Side-chain chemistry of a minibinder for a SnoaL-like domain-containing protein

The site on this SnoaL-like domain-containing protein posed a mixed chemical problem. Its strands, loops and helices presented aromatic and aliphatic side chains, glycines that left the backbone exposed, and charges of both signs. A helical minibinder of 78 residues had to complement all of these at once.

The target sequence was: MTTQTSARELAETYFRAWEAGDFDTMRGLLADDVDFVGALGTARGTEEALAGLRGLGKVLEKIDVKVRVAEGDEVITWFDLCTAVAPPAPTANWMHVAHGKIARIRVTFDPRGLLEGFAKSS

The starting binder sequence was: SKEEEFKKYLKEYIEYLKNPEFDELVKELHEAAEKAKSGSKEDMREVARLADELLKYRQPIYERSNMNVEQIVDIALQ

Backbone model:
């Protein structure tokens, strides 16, 4: 019964957990030394990455996945990042899986809408 | 203050991204993503490549910032 969780399954769980605010599940998916690079900042290690994801999670309303493609240990997800503070931001998430954990995450979107929305909220 | 630092960061980042090269990369990324909706691995690799190009655009302004995502959102929600 021991099939290794695929990179695709790890990515699917990551997004479902983030949308649900389930950061305990997310912690279990991330490598201890995960390397996170995003449009608004970077993080090294599980707790720093979770802090950023939790922060943005405070305004997150929906993750609207448009396409996901997995190849070996790489997964790319194209989705709309739907927040309370800006129009949906089309976003690319690129993950690398190593040793059954998400080891590298790169997130890209045009941040101008979110930055302007944050300015209005303050 | 944190609010002054926040306002400065937002203003600098928004201003930095006002350029035709960045706009063109955003357009190219969106076009590549439309092609990739078929599920083609080759097309999704192109999406990843373009996304990585966009991500490099923020690097100079991020390296000058003292704020992270959690701080940005926390200040905005106050």
């Amino acid at each position: 019964m021991t099939t290794q969780t695929s990179a695709r399954e790890l990515a699917e769980t990551y997004f479902r957990a983030w949308e649900a605010g389930d950061f305990d599940t997310m912690r279990g998916l991330l490598a201890d030394d995960v390397d996170f690079v995003g449009a608004l900042g970077t993080a090294r290690g599980t707790e720093e990455a979770l802090a950023g994801l939790r922060g943005l999670g405070k305004v997150l309303e929906k993750i609207d996945v448009k396409v996901r493609v997995a190849e070996g240990d790489e997964v790319i997800t194209w989705f709309d990042l739907c927040t309370a503070v800006a129009p949906p931001a089309p976003t690319a998430n690129w993950m690398h899986v190593a040793h059954g954990k998400i080891a590298r995450i790169r997130v890209t979107f045009d941040p101008r809408g979110l930055l302007e929305g944050f300015a209005k909220s303050s | 203050s944190k609010e002054e630092e926040f306002k400065k960061y937002l203003k600098e980042y928004i201003e930095y991204l006002k350029n035709p090269e960045f706009d063109e990369l955003v357009k190219e990324l969106h076009e590549a993503a439309e092609k990739a909706k078929s599920g083609s691995k080759e097309d999704m690799r192109e999406v990843a490549r373009l996304a990585d190009e966009l991500l490099k655009y923020r690097q100079p302004i991020y390296e000058r910032s003292n704020m992270n995502v959690e701080q940005i959102v926390d200040i905005a929600l106050q």

Every structure described here, and every gain, loss or lack of change, was estimated by computation rather than measured.

In the starting model, the binder's first helix lay against the target's helix running from Pro111 to Ala119, and its second reached from the target's Arg112 to Trp78. The third crossed the target's strands, and the fourth met the target's Leu40, Lys58 and Phe118. Each variant carried one binder edit and was compared with the parent sequence, meaning the best design up to that point.

Glutamine in place of Val69, in the fourth helix, was predicted to be deleterious. Valine had rested against the target's Leu40 and Gly52, where a polar amide may have been a poor substitute for a compact hydrocarbon. The variant could not be placed reliably on the target, so its new contacts were unknown. Valine stayed.

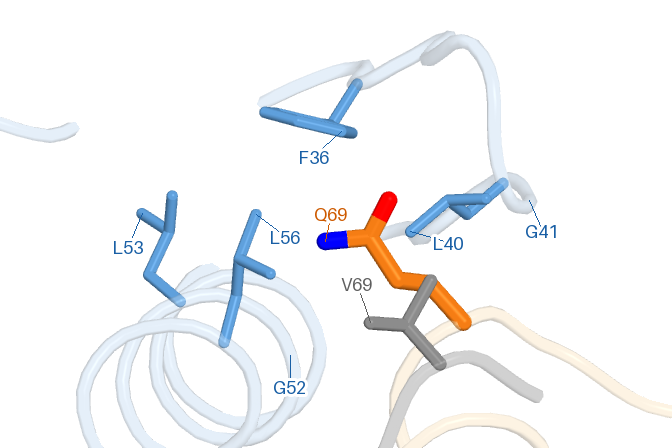
Glutamine (orange) in place of the binder's Val69 (gray), with target residues including Leu40, Gly52 and Leu56 in blue. The close-ups each come from a single predicted structure, whose polar contacts are dashed; only those that persist from model to model count as bonds in the text.

Tryptophan in place of Lys37, in the second helix, was computed to be unfavorable. Lysine had only grazed the target's Val67, and the variant gave no trustworthy model of the complex. The contacts therefore did not explain the loss, and lysine was retained.

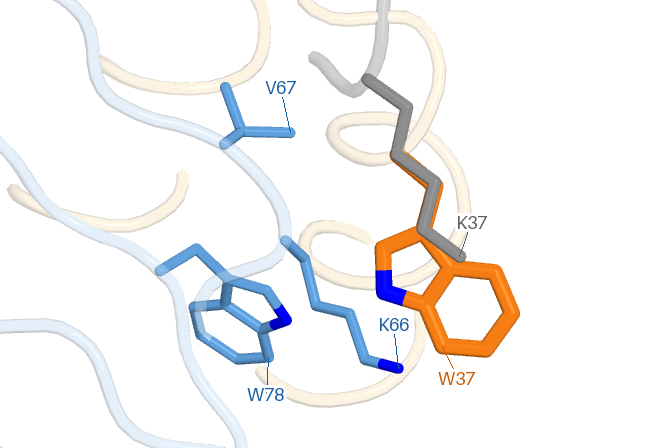
Tryptophan in place of the binder's Lys37, with the target's Lys66, Val67 and Trp78.

Phenylalanine in place of Leu29, also in the second helix, was predicted to be neutral. Leucine had touched the target's Trp78, and the ring kept that contact while reaching the target's Ala92 and Thr108. Among other shifts, the binder's His30 lost its own contact with Trp78, so gains and losses may have cancelled. The parent sequence was unchanged.

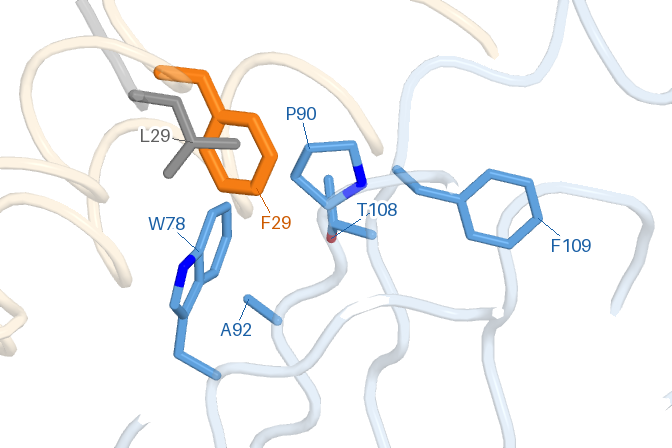
Phenylalanine in place of the binder's Leu29, with target residues including Trp78, Ala92 and Thr108.

Earlier in that helix, tryptophan in place of Phe22 was predicted to be strongly deleterious. Phenylalanine had lain against the target's Asp110 and Arg112, whereas no dependable arrangement emerged with tryptophan. Since both are aromatic, the larger size or different shape of the indole was a plausible cause. The edit was dropped.

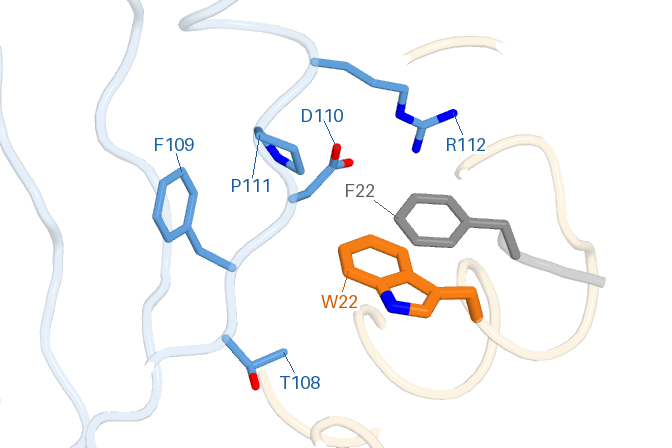
Tryptophan in place of the binder's Phe22, with the target's segment from Thr108 to Arg112.

Tyrosine in place of Asp74, in the fourth helix, was computed to be unfavorable. Aspartate had formed a salt bridge with the target's Lys58, a charge pairing that a neutral phenol cannot reproduce. That may have accounted for the loss, although the variant's placement was too uncertain to show it. Aspartate remained.

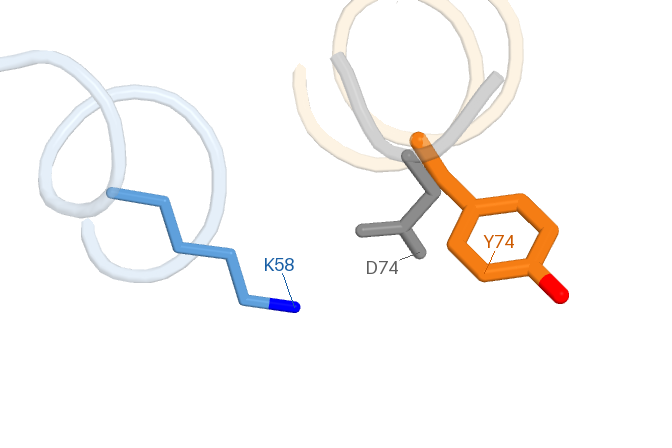
Tyrosine in place of the binder's Asp74, with the target's Lys58.

One turn further along, glutamine in place of Leu77 was predicted to be neutral. Leucine had contacted the target's Lys58 and Val59, and glutamine kept only Val59, while the binder's Leu55 picked up the target's Arg106 and Thr108. So near the end of the chain, an amide could perhaps remain solvated. The edit was not carried forward.

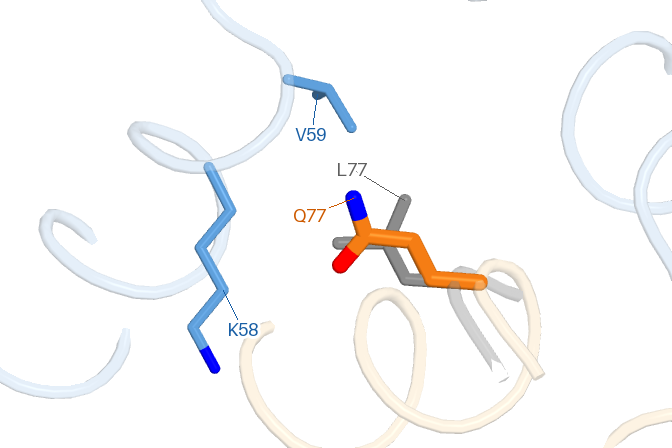
Glutamine in place of the binder's Leu77, with the target's Lys58 and Val59.

Methionine in place of Val26, in the second helix, was predicted to be beneficial. Valine had reached only Asp110 in a target loop, whereas methionine also met the neighboring Phe109. The binder's Leu55 gained contact with the target's Arg106 as well. A longer, flexible, nonpolar side chain probably suited the distance to this loop, and methionine also generally fits a helix better than valine does. This variant became the parent sequence.

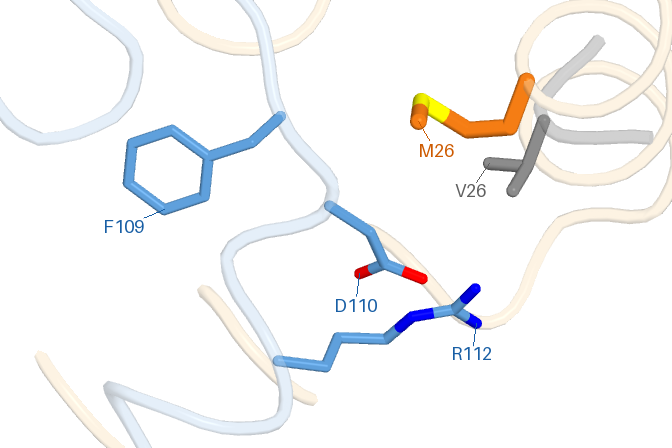
Methionine in place of the binder's Val26, with the target's Phe109, Asp110 and Arg112.

In the third helix, glutamine in place of Tyr62 was computed to be favorable. The tyrosine ring had leaned on the target's Leu40 and Gly41, which glutamine merely brushed, so added packing did not explain the gain. A slimmer polar side chain may have been easier to accommodate beside this stretch of exposed backbone. The edit joined Met26 in the parent sequence.

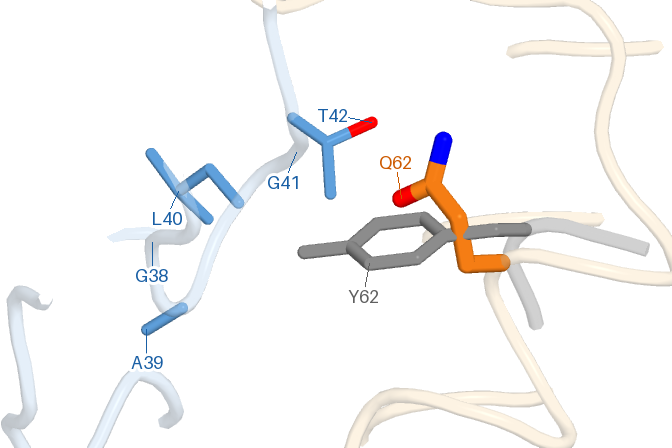
Glutamine in place of the binder's Tyr62, with the target's segment from Gly38 to Thr42.

Glutamine in place of Met26 was predicted to be strongly deleterious. It still touched the target's Asp110 but lost Phe109, and the binder's Asp52 parted from the target's Trp94. Glutamine is about as long as methionine, so length alone was insufficient. Taken with valine, the result suggested that this position rewarded reach when the side chain was nonpolar. Methionine was kept.

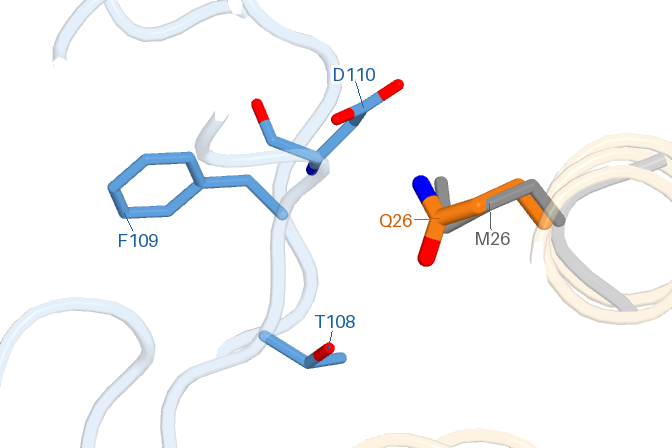
Glutamine in place of the binder's Met26, with the target's Thr108, Phe109 and Asp110.

Leucine in place of Ala33, in the second helix, was computed to be highly unfavorable. Both residues sat against the target's Trp78, but the surroundings changed. The binder's His30 left the target's Pro90, its Arg45 lost a salt bridge to the target's Glu71, and its Val47 replaced Ala48 against the target's Ile76. The added bulk probably pushed the helices out of position on the strands. Alanine stayed.

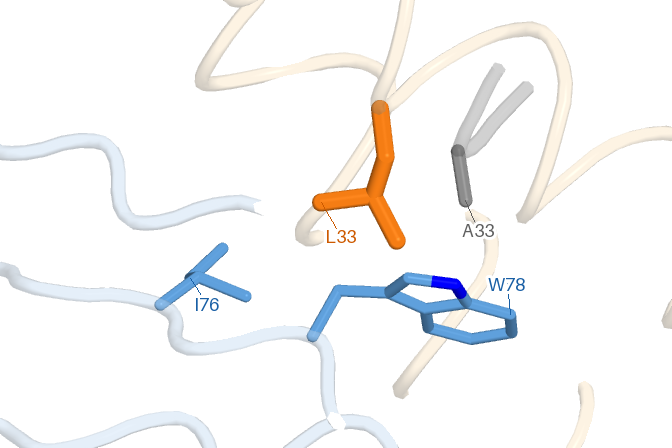
Leucine in place of the binder's Ala33, with the target's Ile76 and Trp78.

In the first helix, tyrosine in place of Leu17 was predicted to be strongly deleterious. Tyrosine preserved leucine's contacts with the target's Pro111 and Arg112, including the backbone hydrogen bond to Arg112, and added the target's Leu115. Only the contact between the binder's Leu55 and the target's Thr108 disappeared, which hardly explained so large an effect. Leucine was retained.

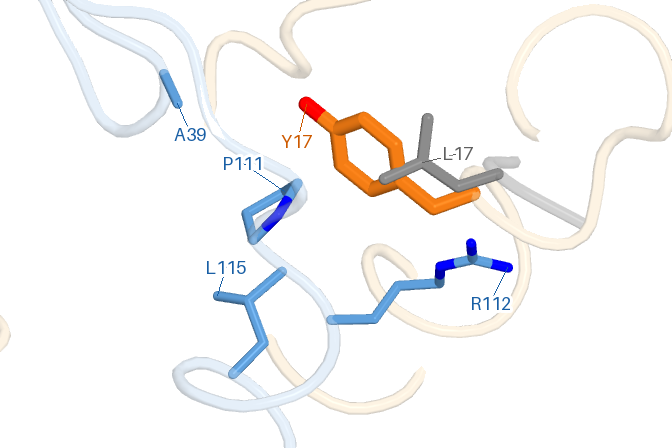
Tyrosine in place of the binder's Leu17, with the target's Ala39, Pro111, Arg112 and Leu115.

Methionine in place of Leu10, in the same helix, was predicted to be neutral. Leucine had nestled among the target's Leu115, Phe118 and Ala119. Methionine gave up Phe118, while the binder's Phe6 gained the target's Ala119. Two nonpolar side chains of similar volume apparently served about equally well, and the parent sequence kept leucine.

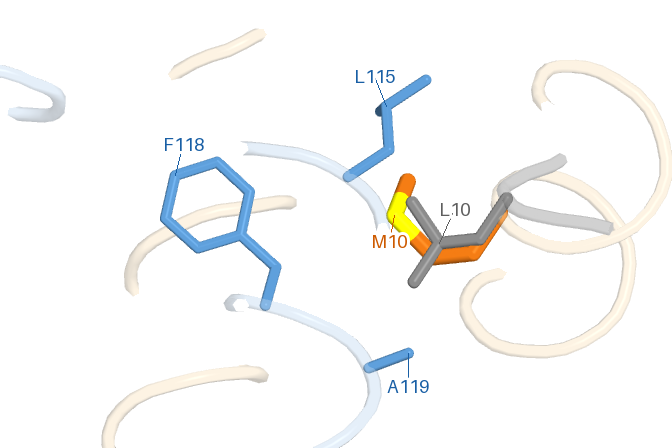
Methionine in place of the binder's Leu10, with the target's Leu115, Phe118 and Ala119.

Valine in place of Leu54, in the third helix, was computed to be unfavorable. Either residue touched the target's Thr108. The binder's Arg58 gained hydrogen bonds to the target backbone at Val107 and Phe109, but its Asp52 and Leu55 lost the target's Trp94 and Thr108, respectively. The shorter, beta-branched valine may have supported the helix and its packing less well. The edit was set aside.

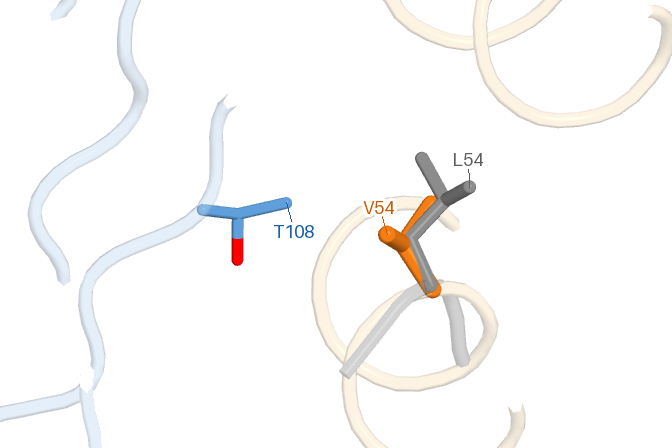
Valine in place of the binder's Leu54, with the target's Thr108.

Near the start of the first helix, methionine in place of Phe6 was predicted to be beneficial. Phenylalanine had pressed against the target's Phe118 and Ser122, whereas methionine scarcely reached Phe118. The binder's Val69 gained the target's Leu56, while its Leu10 and Met26 lost the target's Leu115 and Phe109, respectively. Removing the ring may have let the fourth helix settle differently, but the contacts offered no clear explanation. This variant became the parent sequence.

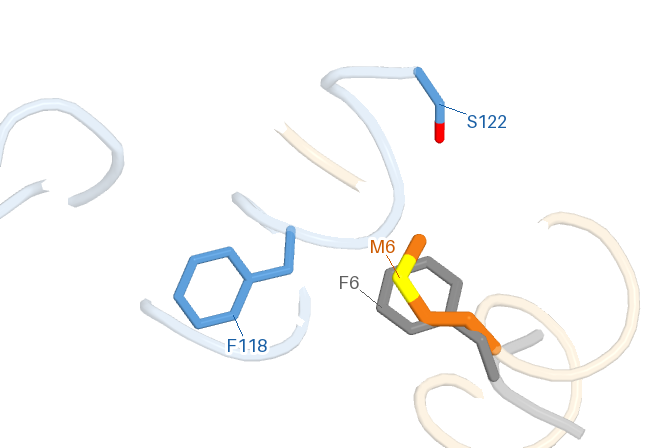
Methionine in place of the binder's Phe6, with the target's Phe118 and Ser122.

Histidine in place of Val73, in the fourth helix, was computed to be highly unfavorable. Valine had fitted among the target's Gly55, Lys58 and Phe118. Histidine exchanged Lys58 for the target's Leu40 and Leu56 and formed a hydrogen bond to the Leu56 backbone. Elsewhere, the binder's Leu55 and Arg58 slipped off the target's Gly38 and Val37. Burying a larger, polar ring probably cost more than the new contacts returned, and valine remained.

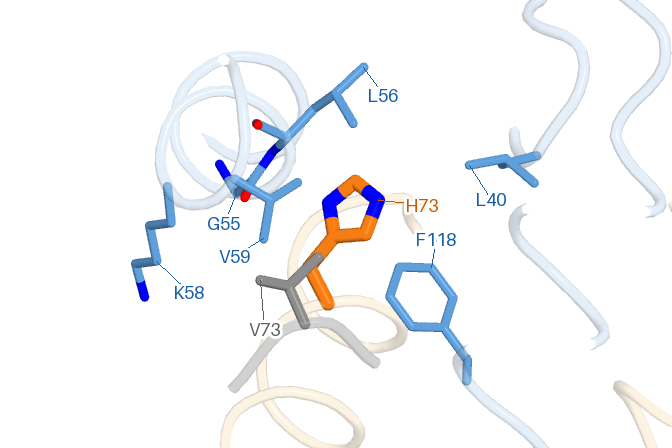
Histidine in place of the binder's Val73, with target residues including Leu40, Gly55, Leu56 and Phe118.

Asparagine in place of Asp23, in the second helix, was predicted to be neutral. The salt bridge to the target's Arg112 became a hydrogen bond to the same residue, suggesting that a polar partner of this size sufficed without a full charge. The parent sequence kept aspartate.

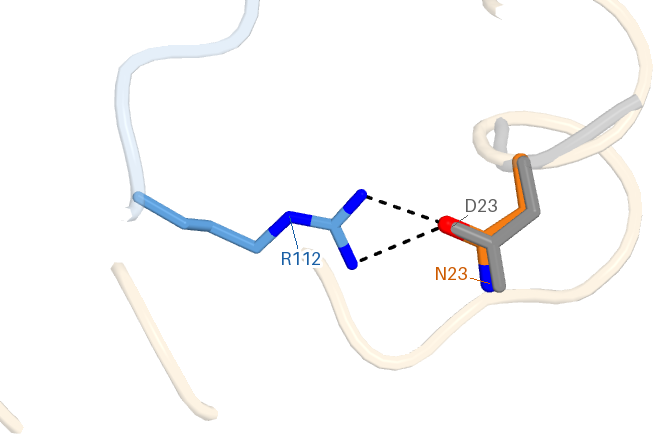
Asparagine in place of the binder's Asp23, with the target's Arg112.

In the third helix, isoleucine in place of Met44 was predicted to be deleterious. Methionine had spanned Val67, Val69 and Ile76 on the target's strands. Isoleucine missed Val67, and the binder's Lys41 lost contact with the target's Val69. A long, unbranched chain seemed better able to cover this nonpolar patch, and methionine stayed.

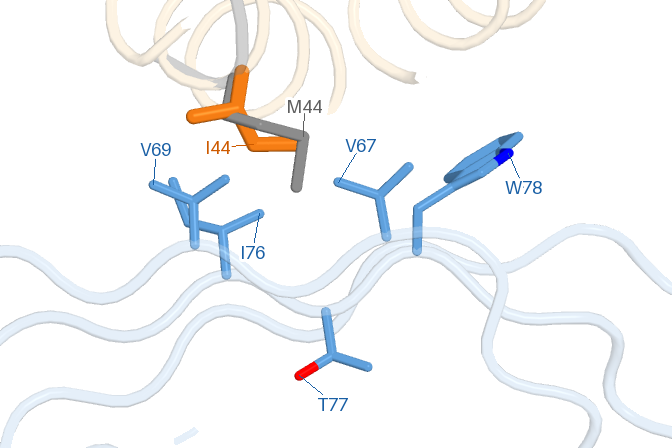
Isoleucine in place of the binder's Met44, with target residues including Val67, Val69 and Ile76.

The best design overall carried methionine in place of Phe6, methionine in place of Val26 and glutamine in place of Tyr62. Together, these edits were computed to be highly favorable relative to the start.

Its sequence was: SKEEEMKKYLKEYIEYLKNPEFDELMKELHEAAEKAKSGSKEDMREVARLADELLKYRQPIQERSNMNVEQIVDIALQ

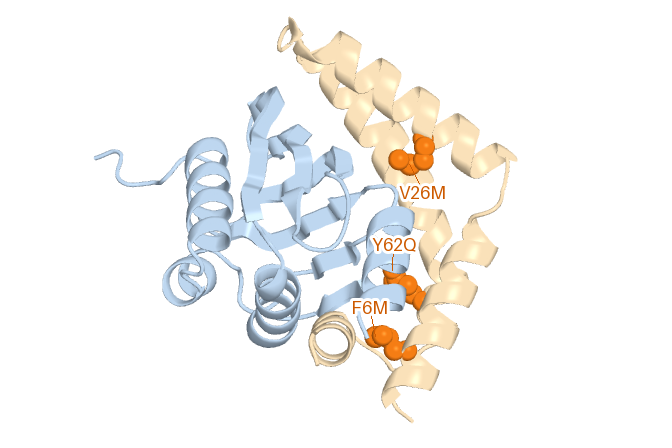
The whole final complex, with the target in pale blue, the binder in pale orange and the side chains that differ from the start as orange spheres.

The final interface was predicted with confidence. In it, the binder's Gln62 formed hydrogen bonds to the target backbone at Gly38 and Ala39, which had not appeared when that edit was first modelled. The binder's Met26 touched the target's Asp110 but not Phe109, so explanations resting on either contact remained tentative.

For this target, the predictions favored a broad nonpolar interface with closely matched side-chain sizes. Against the target's segment from Asp110 to Ala119, they favored a binder with leucine or methionine at position 10, leucine at 17, phenylalanine at 22 and methionine at 26, with methionine preferred to phenylalanine at 6. Over the target's strands, they favored a small alanine at binder position 33, a long methionine at 44 and leucine at 54, while 29 accepted leucine or phenylalanine. Beside the target's helical glycines, compact valines were preferred at binder positions 69 and 73.

The favored polar groups on the binder were glutamine at 62 beside exposed target backbone, aspartate at 74 for the target's Lys58, and aspartate or asparagine at 23 for the target's Arg112. The predictions argued against larger side chains at binder positions 17, 22, 33 and 37, polar ones at 26, 69 and 73, and beta-branched ones at 44 and 54, even when such an edit added contacts.